The starting design was a 92-residue minibinder that sat against a largely helical surface of its target, a SiaC family regulatory phosphoprotein domain-containing protein from unclassified Bacteroidota.

Target sequence: MFDKSYYVDPSVKTPQINFDAQSGIFELKGRSLPENSVQYYLPMFIWLEHYTLNPAPQTILNIQLDYFNSSSSKSIANLFMRLVQISKSGKSKVVINWLYNEQDDDMLEAGEDFKSIIEIQFNIVSIK

Starting design: MSERDRAYARGFELLFGVRPETAEEVRAALERLAELMRVFGSGGEELLLRLMIIYLKMLRRERPPPETEREIERAIRELEEFLREERERAAQ

Here is the predicted structure of the unmutated complex.
Amino acid sequence: MFDKSYYVDPSVKTPQINFDAQSGIFELKGRSLPENSVQYYLPMFIWLEHYTLNPAPQTILNIQLDYFNSSSSKSIANLFMRLVQISKSGKSKVVINWLYNEQDDDMLEAGEDFKSIIEIQFNIVSIK
Amino acid sequence: MSERDRAYARGFELLFGVRPETAEEVRAALERLAELMRVFGSGGEELLLRLMIIYLKMLRRERPPPETEREIERAIRELEEFLREERERAAQ
Repeated sequence: MFDKSYYVDPSVKTPQINFDAQSGIFELKGRSLPENSVQYYLPMFIWLEHYTLNPAPQTILNIQLDYFNSSSSKSIANLFMRLVQISKSGKSKVVINWLYNEQDDDMLEAGEDFKSIIEIQFNIVSIK
Repeated sequence: MSERDRAYARGFELLFGVRPETAEEVRAALERLAELMRVFGSGGEELLLRLMIIYLKMLRRERPPPETEREIERAIRELEEFLREERERAAQ
């Protein structure tokens, strides 16, 4: 199970997703405006349920979104809560990195809002 | 329904398109949201309240019509006030 990755190519309206079970390095990058965010992210959550059974010793999510709609925000919060549960289980040391363009005040505010409710290490990282 | 229940009901209508009409329906909606987000324990309602505020802020960023934007801002303010009041009460 840990030799499998979850990979989705980016599109104009959906992010690149690259979750590597072996390394525990998770990348989510681009824009998130799927027509149906629940349906779009469902396969990712199914994969994640399997990952949580035998996760890598360390899990690092690098999330870098240029934009996301409100329906995506629910899926993003759910992803964070699932990662918190993995950390609380003691099976993996989990870190979330919220990467934002340094001039994007909206994305900075969104990251700070999520950080305020997430109990595990949640880094707000400015990038160029 | 209490003022708090009505504030929750407004939030649910804006975020999910369905308004709970009784205190029991509000409680059931909060419990369902908690299950979906895997939020459990005695502090879980505060976390759900904060999550709803975050979701409303994201909805506001989609630049809804002015009337809807004002409703969202009111809902945010009401929920934030209840959160502040609960924290002040717990600190005494």

Binder helix 3 supplied most of the interface, running from Leu47 and Leu51, which lay against target Met81 and Ile117, to Glu62, which met target Asn69 and Ser70. Helix 1 touched target Lys74, while helix 2 and the following loop reached target Ala77, Asn78, Arg82 and Gln85. All structures and effects were computed predictions, and none was confirmed by experiment. Each variant was made from, and compared with, the working design, meaning the best binder up to that point.

The edit p.Leu47Ala was predicted to be highly damaging. Leu47 had rested against target Met81 and Ile117, and with alanine the binder could not be placed reliably. A methyl group was probably too small to cover this hydrophobic patch.

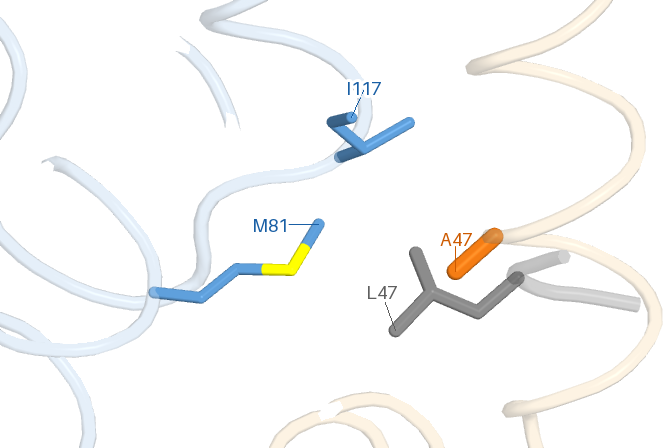
Binder edit p.Leu47Ala beside target Met81 and Ile117, with the old side chain in gray, the new one in orange and target residues in blue. Here and below, any dashes link polar atoms that lie close in one sampled model; some don't hold up in repeat predictions, and the text doesn't count them.

With p.Arg38Asp, predicted affinity decreased sharply. Arg38, in the loop after helix 2, had formed a salt bridge with target Glu49 and contacted target Gln85 and the like-charged Arg82. The variant had no dependable binding mode. Aspartate might have complemented Arg82, but losing the long, positive side chain apparently cost more.

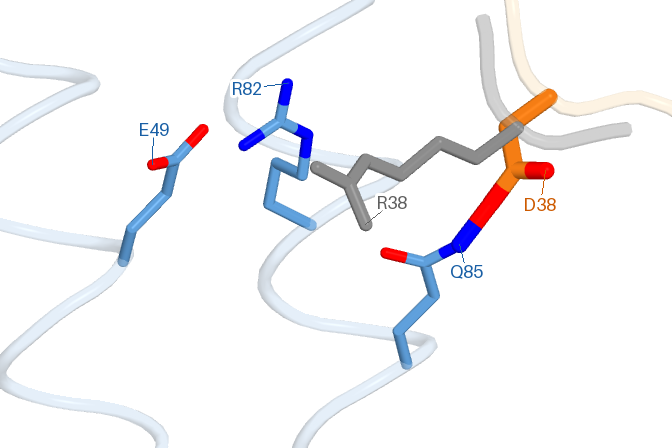
Binder edit p.Arg38Asp with target Glu49, Arg82 and Gln85.

The p.Glu62Leu variant was predicted to destabilize the complex severely. Glu62 had touched target Asn69 and hydrogen bonded to target Ser70, including its backbone. A leucine side chain cannot make such bonds, which may explain why no convincing complex emerged.

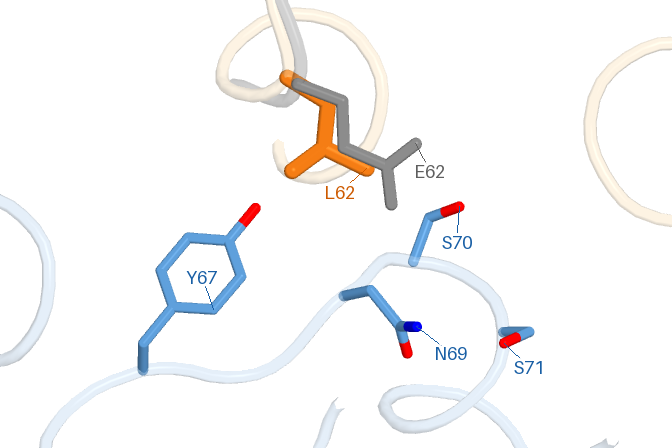
Binder edit p.Glu62Leu, overlaid on the earlier design's pose, with target Tyr67, Asn69, Ser70 and Ser71.

At the same position, p.Glu62Asp was expected to reduce affinity greatly. The binder's placement became uncertain even though the charge was preserved. In this background, the shorter side chain may have struggled to reach target Ser70.

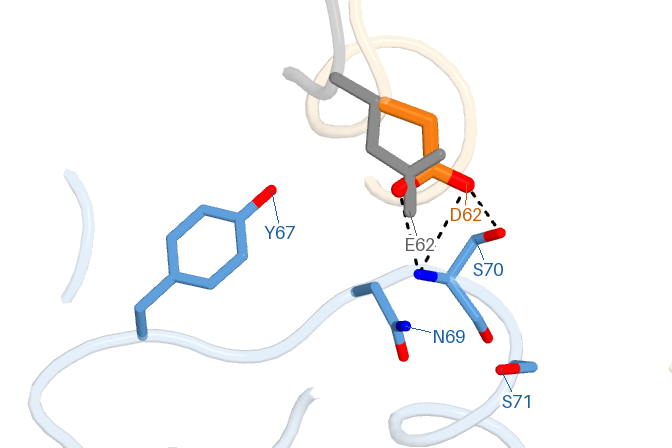
Binder edit p.Glu62Asp with target Tyr67, Asn69, Ser70 and Ser71.

The pair p.Phe40Glu/p.Met58Arg was predicted to be highly advantageous, and this variant became the working design. In helix 3, Met58 had lain against target Phe68, Ser70, Ser73 and Ala110. Arg58 stayed in contact with Phe68 and Ser70, adding a hydrogen bond to the target Phe68 backbone and a salt bridge with target Asp106. Binder loop position 40 made no consistent target contact as either residue. The new polar bonds offered a plausible explanation, but neither edit was tested alone.

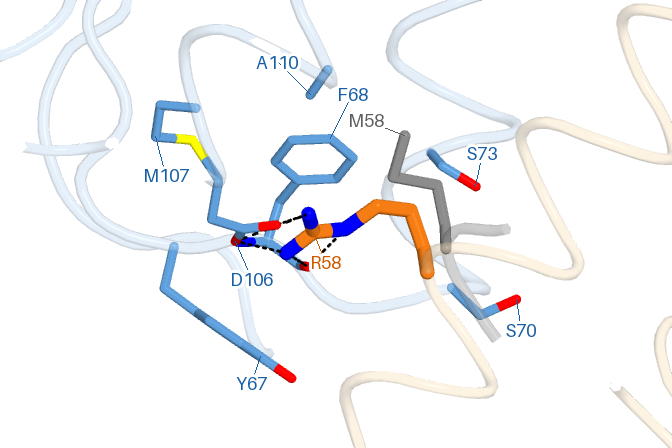
Binder edit p.Met58Arg among target residues including Phe68, Ser70, Ser73, Asp106 and Ala110.

For p.Ile54Glu/p.Arg58Met, the predicted effect was strongly negative, and no reliable arrangement was found. Ile54, in helix 3, had nestled against target Asp113, Phe114 and Ile117, so glutamate would have brought a negative charge close to both an acid and hydrophobic side chains. Restoring methionine also removed the group that bonded to target Phe68 and Asp106. Either edit could have been responsible.

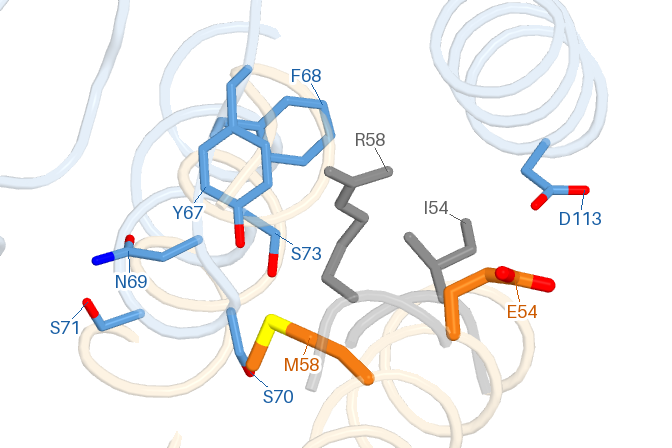
Binder edits p.Ile54Glu/p.Arg58Met, overlaid on the earlier design's pose, with target residues including Phe68, Ser70, Ser73 and Asp113.

The edit p.Arg61His was expected to reduce affinity. Arg61, in helix 3, had formed a salt bridge with target Asp106, whereas histidine met that residue through a hydrogen bond. The binder also shifted. Its Phe12 gained contact with target Lys74 and its Tyr55 settled against target Ser70, but its Leu15 lost a backbone hydrogen bond to target Lys74 and its Met37 left target Ala77 and Asn78. A shorter, mostly neutral side chain seemed a poorer partner for this acidic site.

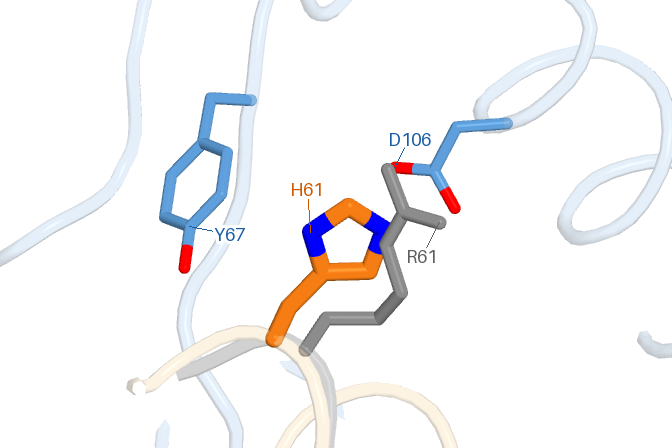
Binder edit p.Arg61His with target Tyr67 and Asp106.

With p.Ile54Gln, predicted affinity decreased steeply. The binder had no well-defined position once the isoleucine against target Asp113, Phe114 and Ile117 was replaced. Because glutamine is uncharged, the result suggested a need for hydrophobic character or isoleucine's shape, beyond simply avoiding a negative charge.

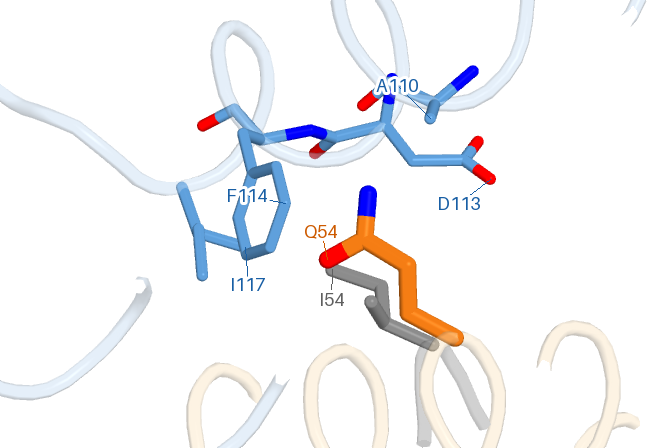
Binder edit p.Ile54Gln, overlaid on the earlier design's pose, with target Ala110, Asp113, Phe114 and Ile117.

The combination p.Arg58Ser/p.Arg61Met was predicted to be severely damaging. Both arginines had formed salt bridges with target Asp106, and Arg58 had also bonded to the target Phe68 backbone. The variant could not be positioned with confidence, plausibly because neither replacement offered a positive charge, although their separate costs were unresolved.

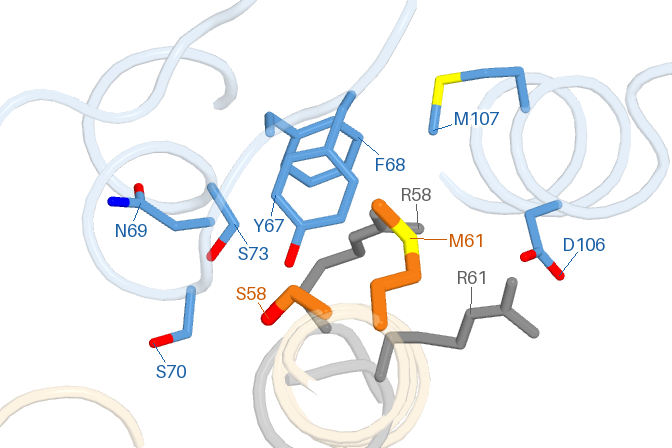
Binder edits p.Arg58Ser/p.Arg61Met with target residues including Tyr67, Phe68, Ser70 and Asp106.

The edits p.Tyr55Gln/p.Glu62Phe were predicted to destabilize the complex greatly. In helix 3, Tyr55 had lain across target Ser73, Lys74 and Ala77, while Glu62 had hydrogen bonded to the target Ser70 backbone. No trustworthy structure resulted, and the loss of the ring at one site could not be separated from the loss of the carboxylate at the other.

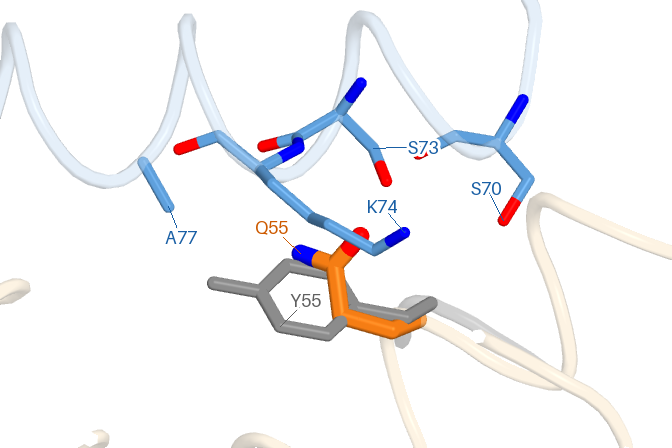
Binder edit p.Tyr55Gln, overlaid on the earlier design's pose, with target Ser70, Ser73, Lys74 and Ala77.

The p.Leu51Tyr/p.Arg61Asn variant was expected to reduce affinity sharply, and its binding mode was uncertain. Leu51 had fitted against target Met81 and Ile117, where tyrosine may have been too bulky or polar. Asparagine, meanwhile, could not reproduce the salt bridge from Arg61 to target Asp106. One or both changes could have caused the decline.

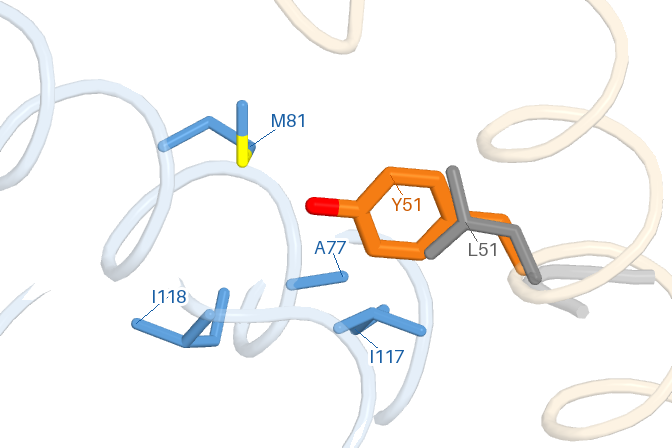
Binder edit p.Leu51Tyr with target Ala77, Met81, Ile117 and Ile118.

The predicted effect of p.Arg38Asp/p.Tyr55Val was large and negative. Asp38 replaced a like-charge pairing with a salt bridge to target Arg82 and hydrogen bonded to target Gln85, but Val55 touched only target Ser70, giving up the tyrosine's contacts with Ser73, Lys74 and Ala77. Target Lys74 gained a contact with binder Met37 and lost its hydrogen bond to the binder Leu15 backbone. Since p.Arg38Asp alone had fared poorly in the starting design, the loss could not be assigned to valine alone.

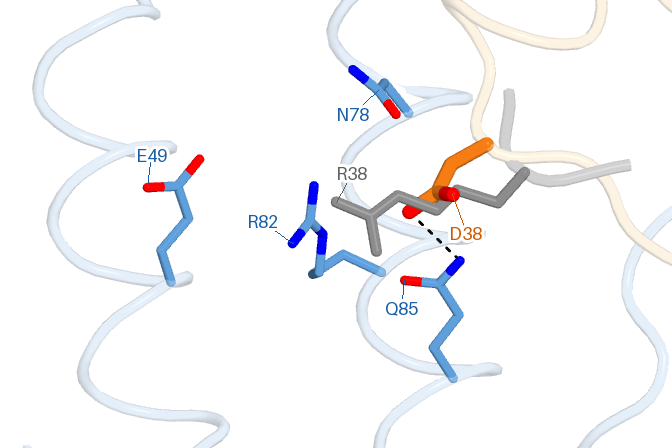
Binder edit p.Arg38Asp with target Glu49, Asn78, Arg82 and Gln85.

With p.Glu62Ser, predicted affinity decreased greatly. Serine only grazed target Tyr67, losing the glutamate's contact with target Asn69 and its hydrogen bond to the Ser70 backbone. It was probably too short to span the gap.

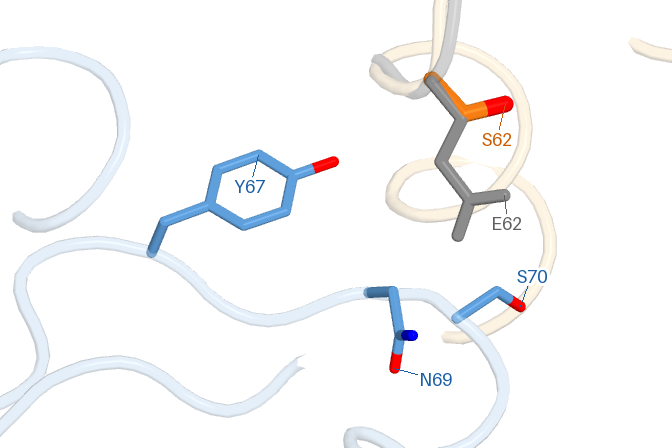
Binder edit p.Glu62Ser with target Tyr67, Asn69 and Ser70.

The edit p.Glu62Asp, now made in the design carrying Glu40 and Arg58, was predicted to be tolerated, with essentially no change, and glutamate was retained. Aspartate lost contact with target Asn69 but kept the hydrogen bond to the Ser70 backbone and added one to target Tyr67. The same edit had been highly damaging in the starting design, so the nearby bonds of binder Arg58 may have made this position more forgiving.

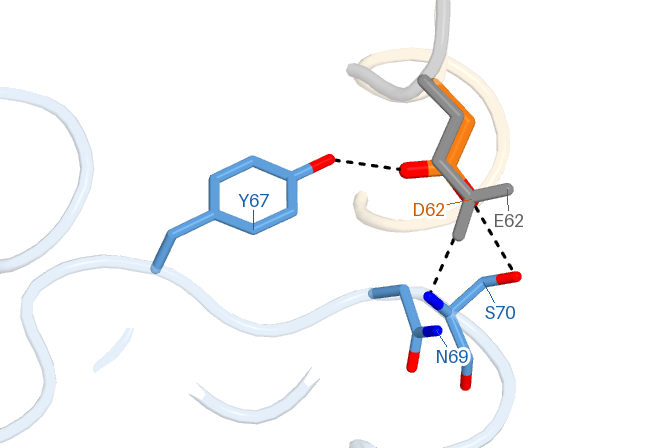
Binder edit p.Glu62Asp with target Tyr67, Asn69 and Ser70.

The edit p.Tyr55Phe was expected to enhance affinity and was carried into the working design. Like tyrosine, phenylalanine lay across target Ser73, Lys74 and Ala77, and its backbone hydrogen bonded to target Ser70. The unchanged contacts did not explain the gain, although removing the hydroxyl may have lowered the cost of burying the ring.

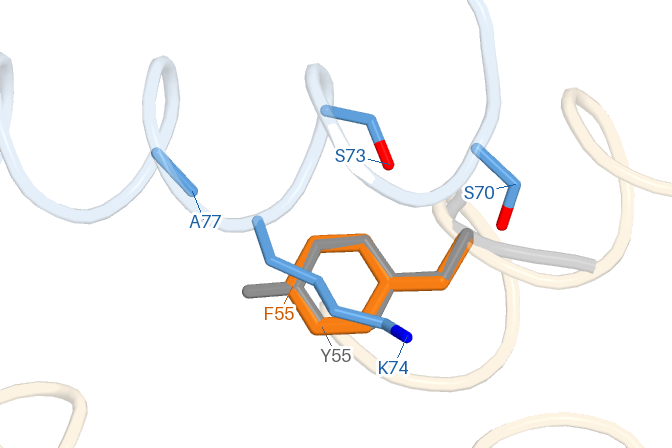
Binder edit p.Tyr55Phe with target Ser70, Ser73, Lys74 and Ala77.

For p.Glu62Thr, the predicted effect was strongly negative. Threonine made only glancing contact with target Tyr67, in place of the glutamate's hold on target Asn69 and the Ser70 backbone. Binder Phe55 also lost its backbone hydrogen bond to Ser70, and binder Lys57 its salt bridge with target Glu109, suggesting that this stretch of helix 3 had loosened.

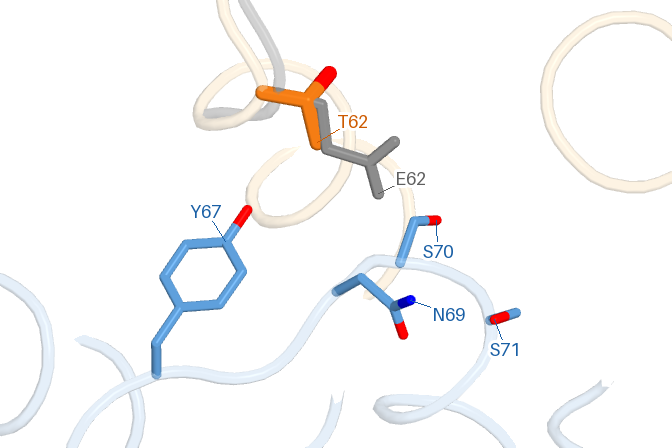
Binder edit p.Glu62Thr with target Tyr67, Asn69, Ser70 and Ser71.

The p.Tyr8Ile variant was predicted to stabilize the complex and became the working design. Neither residue at this helix 1 position touched the target consistently, so the contacts offered no explanation. An indirect effect on the binder's own packing was possible.

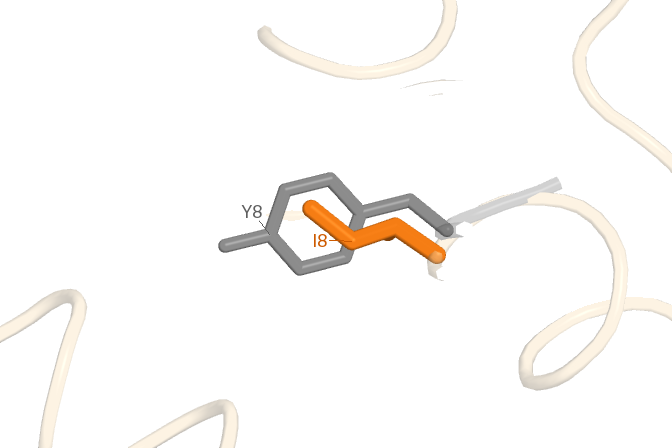
Binder edit p.Tyr8Ile, with no target residue close enough to be drawn.

The best design overall carried p.Tyr8Ile/p.Phe40Glu/p.Tyr55Phe/p.Met58Arg. Its interface was modelled with confidence, and its predicted affinity was far above that of the starting design.

Final design: MSERDRAIARGFELLFGVRPETAEEVRAALERLAELMRVEGSGGEELLLRLMIIFLKRLRRERPPPETEREIERAIRELEEFLREERERAAQ

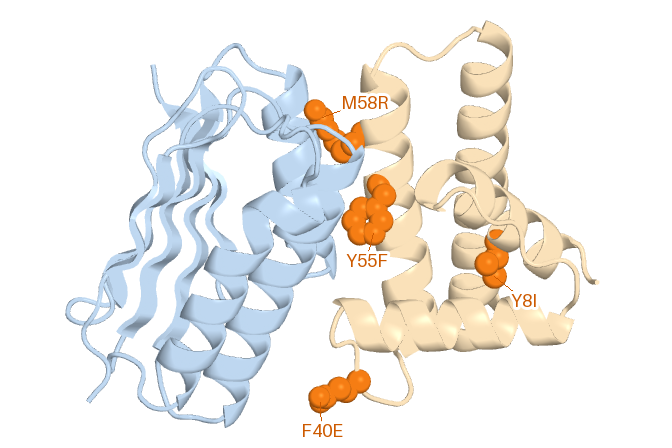
The whole final complex, with the target in pale blue, the binder in pale orange and side chains that differ from the start as orange spheres.

For this target, the predictions favored a binder helix combining hydrophobic packing with a charged end. Binder Leu47, Leu51 and Ile54 covered target Met81, Phe114 and Ile117, and an aromatic ring at position 55, preferably phenylalanine, lay across target Ser73, Lys74 and Ala77. Arginines at binder positions 58 and 61, together with Lys57, matched the acidic patch of target Asp106, Glu109 and Asp113. Binder position 62 called for a carboxylate reaching the target Ser70 backbone, with glutamate more dependable than aspartate, and position 38 fared better with arginine than aspartate despite the neighboring target Arg82. The predictions argued against shrinking Leu47, making Ile54 polar, or removing the charge of Arg61 or Glu62. Tyrosine at position 51, glutamine or valine at 55 and serine at 58 also looked unfavorable, although each was seen only alongside another edit.